Student: The target is a DUF6017 domain-containing protein from Eubacteriales.

Target sequence: MDRIELTDAYREIIKENIEYDCMVSRYGKERLDETMELMLEVVLSKRPYIRIAGDDFPREVVKGRFLKINSGHLEYVFDCIDKNTTKVGNIKAYLMAALYNAPATMDSYYRAEVNHDLYGC

Starting minibinder sequence: NEEKEKEKIVKEMKRIVKQMENLVNKAQEVIKPDDKDFKEKFELFKIKIELFKEFLKTYDKFDVEDLKKALKQFKELKDEIRDAFIEALEKLEQ

Modelled complex:
Amino acid sequence: MDRIELTDAYREIIKENIEYDCMVSRYGKERLDETMELMLEVVLSKRPYIRIAGDDFPREVVKGRFLKINSGHLEYVFDCIDKNTTKVGNIKAYLMAALYNAPATMDSYYRAEVNHDLYGC
Amino acid sequence: NEEKEKEKIVKEMKRIVKQMENLVNKAQEVIKPDDKDFKEKFELFKIKIELFKEFLKTYDKFDVEDLKKALKQFKELKDEIRDAFIEALEKLEQ
């Protein structure tokens, strides 16, 4: 399998995990594509370690987490970014950290918050 | 409003069917058809997707709780398809 075919395969997996066709109308093509390409860059990385929030993590751990990010995780991350009025010097690094931590953070968040999964889609 | 809630659940189930079809189609496009384990697994996935589509034709005969159970099964199948696709890609990367 060549690199182009591999990239396209992982892009489709990410696209369907985050429900791109539904989410693009809500967040816009530019924002969603930038986020997808960041996720794809992480998934396709050949480095043995990936830096997240200043710490290095084994590549396979980061890849595994990013390949399981769903639309709910993405909605949570975008909500956190949109509510953050603090200036962020490196928005890409912030986004990577938020995406990496979203599954664990959202599990705690949904247990403490309301069930409002009926909006929009 | 029970009918409105059922419509929202069914709309989500239809989106998941589309997502599963897209995943299966892409997987069969990029992974070689001579992989016997891949071929057998993805043909089974296609059968399960068709069974889910038949279920959707008669959704009005089920209450909200039954539809929620079915929605969970739809999500589980999508996860299975995604995981099988990733596993096949990892074998090819090696």

Tutor: All structures and outcomes here come from computation, with nothing measured experimentally.

Student: In binder helix 3, L89 packs against target M1, A9 and Y10, while E93 touches target L6, hydrogen-bonds to Y10 and salt-bridges to K63. Where does L89I with E93K stand against our reference, the starting design?

Tutor: Far behind in predicted binding. No reliable pose emerges, so the new contacts are unknown. Lysine may repel target K63, and isoleucine's branching near the backbone may fit poorly.

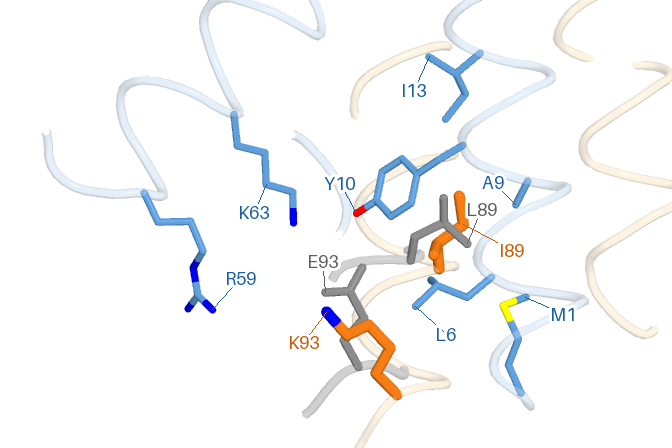
L89I and E93K near target M1, Y10 and K63, with old side chains gray, new ones orange and target residues blue. Each close-up shows one of several predicted models, with close polar atoms joined by dashes; the description keeps to bonds found in a majority of the models.

Student: Binder L23 in helix 1 and I86 in helix 3 both touch target I13, and also reach E16 and L67, respectively. Is L23I with I86S worth pursuing?

Tutor: No, it is predicted to bind far worse, with no dependable placement. Small, polar serine probably leaves a hydrophobic patch uncovered, though reshaping position 23 could also matter.

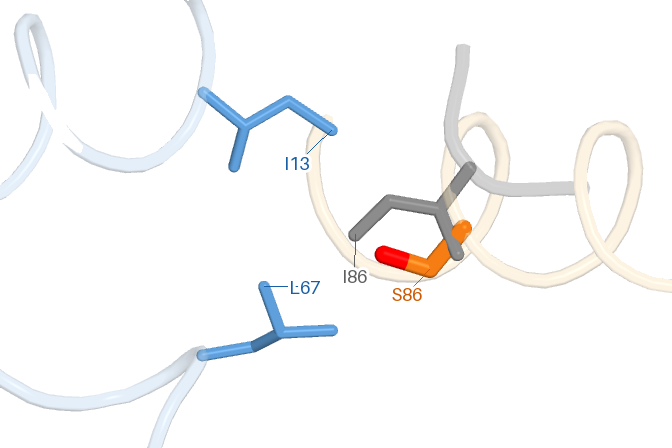
I86S beside target I13 and L67.

Student: Say we introduce V30E, where helix 1 touches target M1, and I86L, against target I13 and L67. Gain, loss or no real change?

Tutor: A large predicted loss, and the binder's position becomes uncertain. Glutamate may be a poor partner for nonpolar methionine, or position 86 may need isoleucine's particular shape.

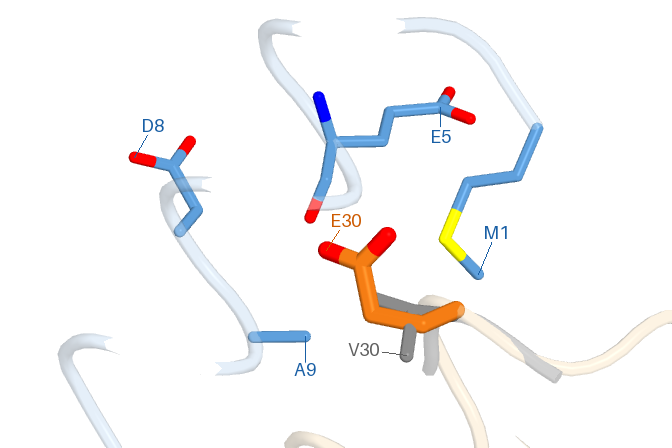
V30E near target M1, E5, D8 and A9.

Student: In binder helix 1, Q19 touches target E16 and hydrogen-bonds to target E19, while Q28 has no lasting contact. What are Q19S and Q28E likely to do to binding?

Tutor: Likely enhance it, so this variant becomes the reference. Binder S19 hydrogen-bonds to target E16, E28 still has no regular partner, and binder R82 stops packing against target N17. A short hydroxyl side chain may suit this acidic spot, but neither mutation is tested alone.

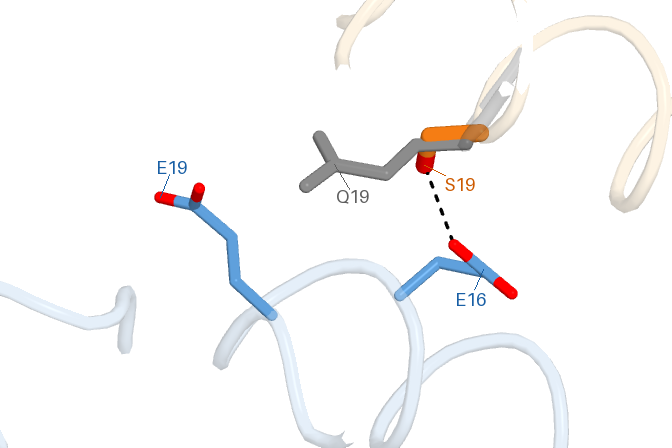
Q19S beside target E16 and E19.

Student: K26 in binder helix 1 lies against target D8, A9 and E12. E90 in helix 3 salt-bridges to target K63 but sits near acidic E60. After K26V and E90L, does binding go down?

Tutor: Yes, predicted binding falls. V26 keeps only target E12, and L90 grazes target Y10 and K63. Binder V30 gains target A9, but binder R15 loses its salt bridge to target E19, and N22 its packing against target E16. Giving up complementary charges plausibly contributes.

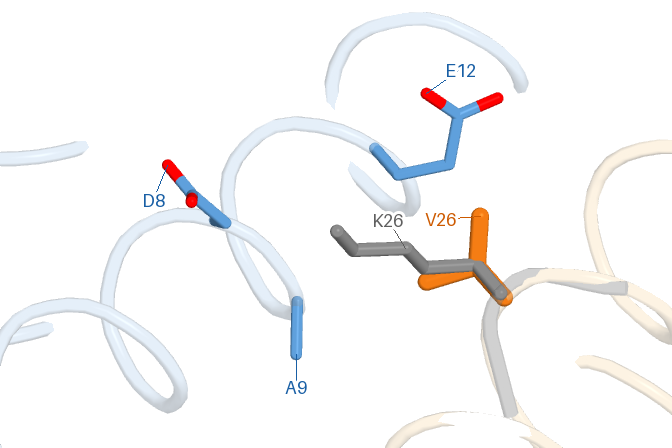
K26V near target D8, A9 and E12.

Student: Binder E90 and E93 both pair with target K63, and E93 also engages target L6, Y10 and R59. Where does E90R with E93Y stand?

Tutor: Behind the reference in the predictions. R90 puts positive charge near target K63, while Y93 touches target L6 and hydrogen-bonds to the backbone of D2. That probably cannot replace the lost salt bridges.

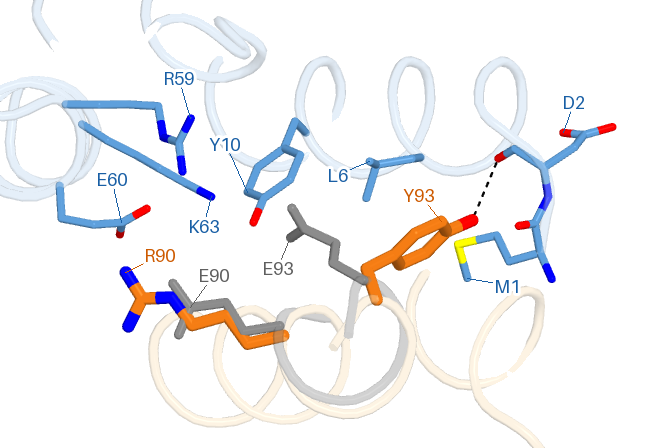
E90R and E93Y near target D2, L6, Y10, R59 and K63.

Student: In binder helix 1, N22 hydrogen-bonds to target E16 and V30 rests against target M1. Is N22Y with V30N worth pursuing?

Tutor: No, its computed binding is far worse. Y22 touches target E12 and E16, hydrogen-bonding to the former, and N30 still meets target M1. Binder K26 loses target D8, binder R82 regains target N17, and binder E12 approaches the like-charged target E19. These shifts do not clearly explain so large a drop.

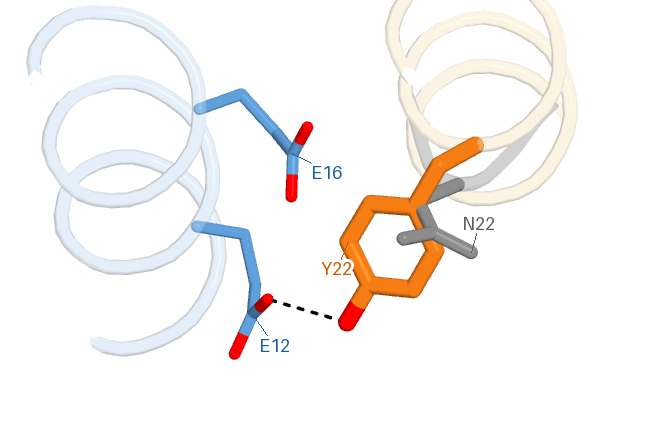
N22Y beside target E12 and E16.

Student: Say we make L23E, against target I13 and E16, and E93L, replacing the partner of target L6, Y10, R59 and K63. Gain, loss or no real change?

Tutor: A large computed loss, without a trustworthy pose. The pair likely mismatches both sites, putting an acid against hydrophobic and acidic neighbors while removing one from basic neighbors.

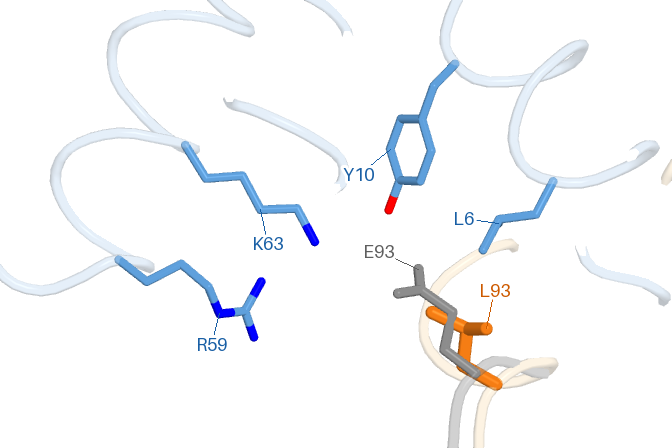
E93L near target L6, Y10, R59 and K63.

Student: Binder E12 in helix 1 has no stable contact, and K78 in helix 3 hydrogen-bonds to the backbone of target E16. What are E12N and K78F likely to do?

Tutor: They are predicted to enhance binding, and both join the reference. F78 packs against target E16 and N17, while N12 brushes target E19, L118 and Y119. Binder S19 and L23 add packing against target E16 and E12, respectively, and binder R82 hydrogen-bonds to target N17. Broader packing and less negative charge near an acidic surface may both help.

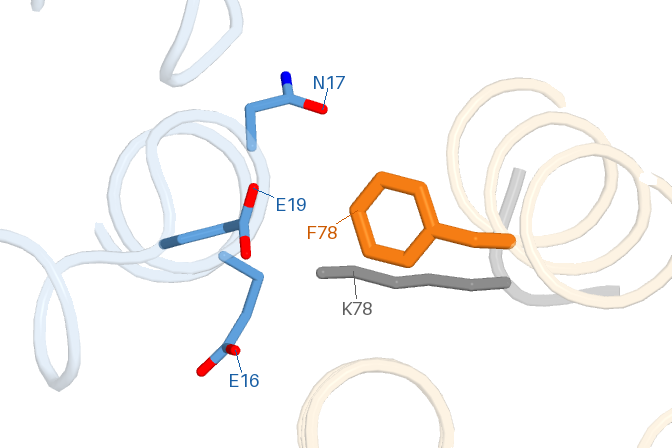
K78F near target E16, N17 and E19.

Student: In binder helix 3, L71 touches target Y119, and E90 still pairs with target K63. After L71I and E90L, does binding go down?

Tutor: No, it is predicted to stay about level, so the reference is kept. I71 shifts to target L118, and L90 only skims target Y10 and K63. Binder E5 and N12 pack against target Y119 and binder K68 against L118, while R15 loses packing against target C121. The E90 salt bridge looks dispensable here, hinting that K26V drove the earlier loss.

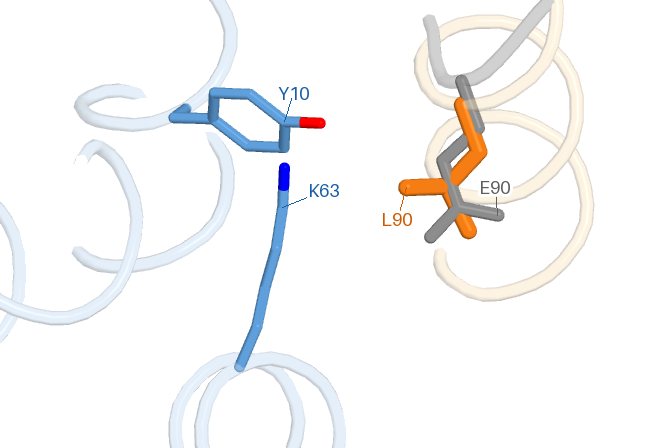
E90L beside target Y10 and K63.

Student: R82 in binder helix 3 touches target I13 and hydrogen-bonds to N17, while L89 sits against target M1, A9 and Y10. Where does R82F with L89Y stand?

Tutor: Far behind the reference, as modelled, with no convincing bound arrangement. Phenylalanine cannot make arginine's hydrogen bond, and tyrosine may be too bulky for the leucine's site.

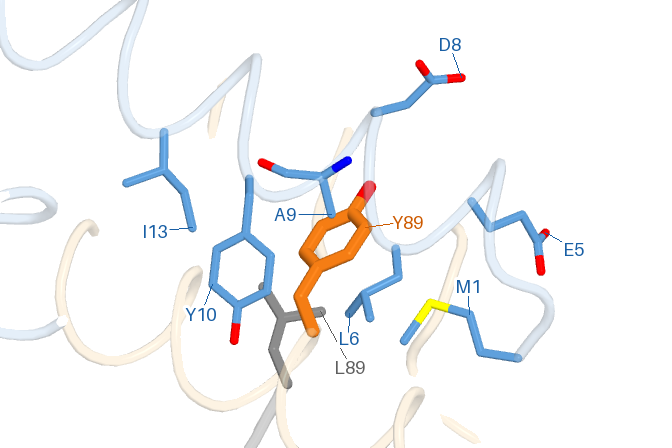
L89Y laid onto the reference pose, near target M1, A9, Y10 and I13.

Student: In binder helix 1, K8 grazes target Y119, and K11 touches target C121 and hydrogen-bonds to its backbone. Is K8L with K11T worth pursuing?

Tutor: Not for binding, which is predicted to be about unchanged, so neither is kept. Binder L8, E5 and N12 pack against target Y119, while T11 loses contact. Binder R15 trades its salt bridge to target E19 and packing against C121 for a hydrogen bond to Y119's backbone. Gains and losses may cancel.

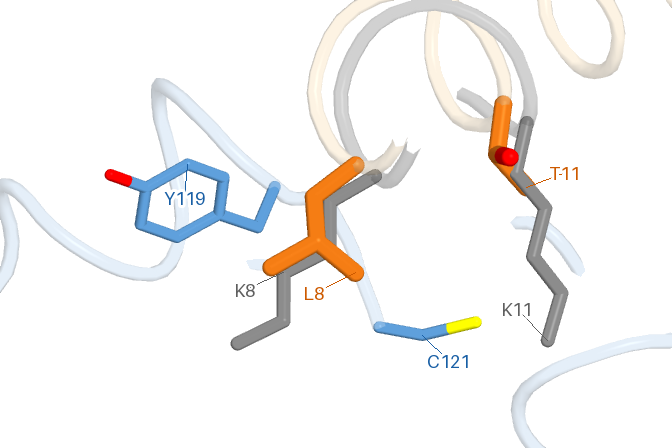
K8L and K11T beside target Y119 and C121.

Student: Say we combine N12Y, where the binder brushes target E19, L118 and Y119, with L92I, where helix 3 meets target M1. Gain, loss or no real change?

Tutor: No real change is predicted, and the reference stays. Y12 packs against target Y119 and I92 keeps target M1, suggesting these positions tolerate some variation.

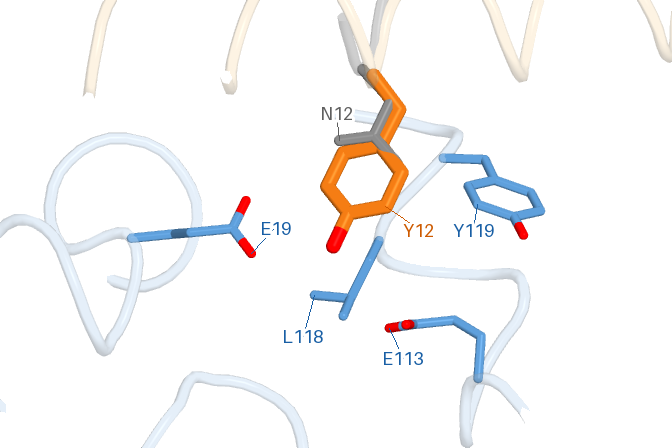
N12Y near target E19, L118 and Y119.

Student: Binder I86 covers target I13 and L67, and L89 covers target M1, A9 and Y10. What are I86E and L89M likely to do to binding?

Tutor: Likely diminish it greatly, and no clear pose is predicted. Burying a charge against hydrophobic residues is a plausible cause, though methionine could contribute.

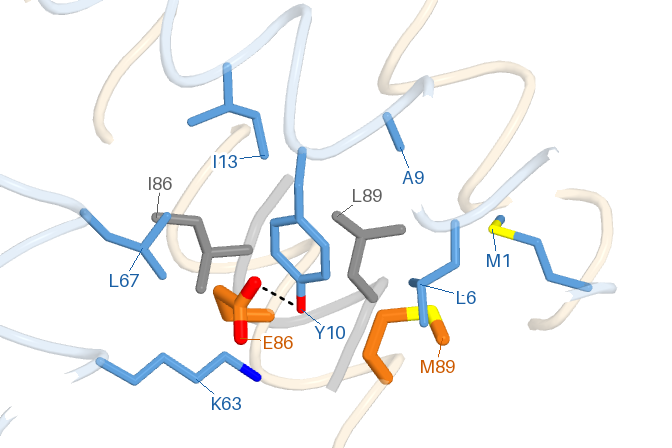
I86E and L89M near target M1, A9, Y10, I13 and L67.

Student: In binder helix 1, R15 salt-bridges to target E19, touches C22 and C121, and hydrogen-bonds to C121's backbone. Binder S19 hydrogen-bonds to target E16. After R15I and S19N, does binding go down?

Tutor: Yes, in the prediction. I15 retains only target C22, and N19 scarcely reaches target E16 and E19. New packing against target L118 and Y119 apparently fails to offset the lost polar bonds.

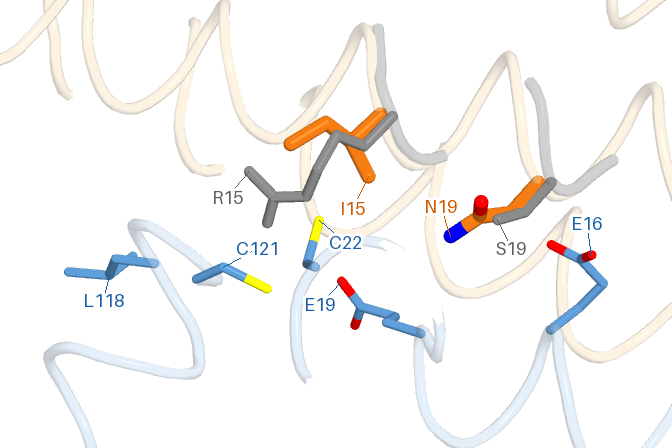
R15I and S19N near target E16, E19, C22 and C121.

Student: R15K replaces that same arginine, and L23M changes the leucine lying against target E12, I13 and E16. Where does this variant stand?

Tutor: Behind the reference in computed binding. K15 just brushes target C22, and M23 keeps only target E16. Preserving charge and hydrophobicity seems insufficient, perhaps because arginine's reach or leucine's shape matters.

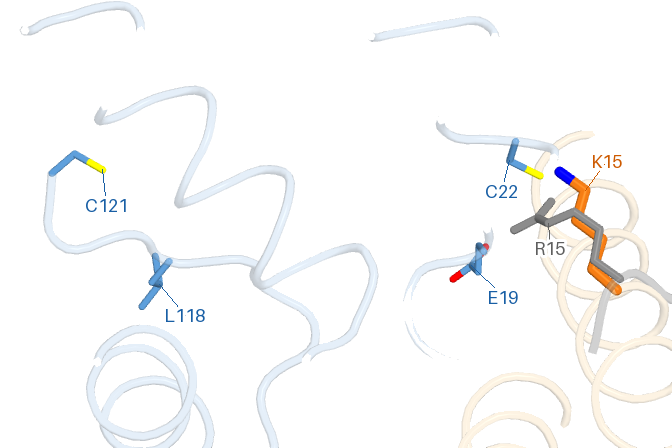
R15K near target E19, C22 and C121.

Student: Which design is best overall?

Tutor: The one carrying E12N, Q19S, Q28E and K78F. It is predicted to bind far better than the start, with a confidently modelled interface.

Final sequence: NEEKEKEKIVKNMKRIVKSMENLVNKAEEVIKPDDKDFKEKFELFKIKIELFKEFLKTYDKFDVEDLKKALKQFKELFDEIRDAFIEALEKLEQ

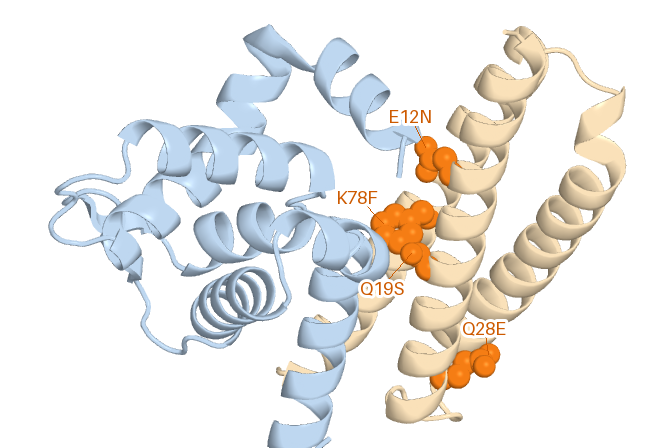
The final complex, with the target pale blue, the binder pale orange and side chains that differ from the start as orange spheres.

Student: What does this target want from a binder?

Tutor: The predictions favor a hydrophobic center, with binder L23, F85, I86 and L89 covering target A9, Y10, I13 and L67, and binder V30 and L92 against target M1.

Around it, they favor long basic side chains at binder 15 and 26, facing target E19 and E12, and short hydrogen-bonding ones, S19 and N22, facing target E16. The favored design also has aromatic F78 and hydrogen-bonding R82 at target N17, and acidic E93 at target Y10 and K63. Binder positions 8, 11, 12, 71, 90 and 92 look more tolerant.

The predictions argue against polar or charged residues in the center, extra bulk at 89 and losing the acid at 93. Since the mutations come in pairs, each preference is an inference, but even conservative swaps in the hydrophobic center deserve caution.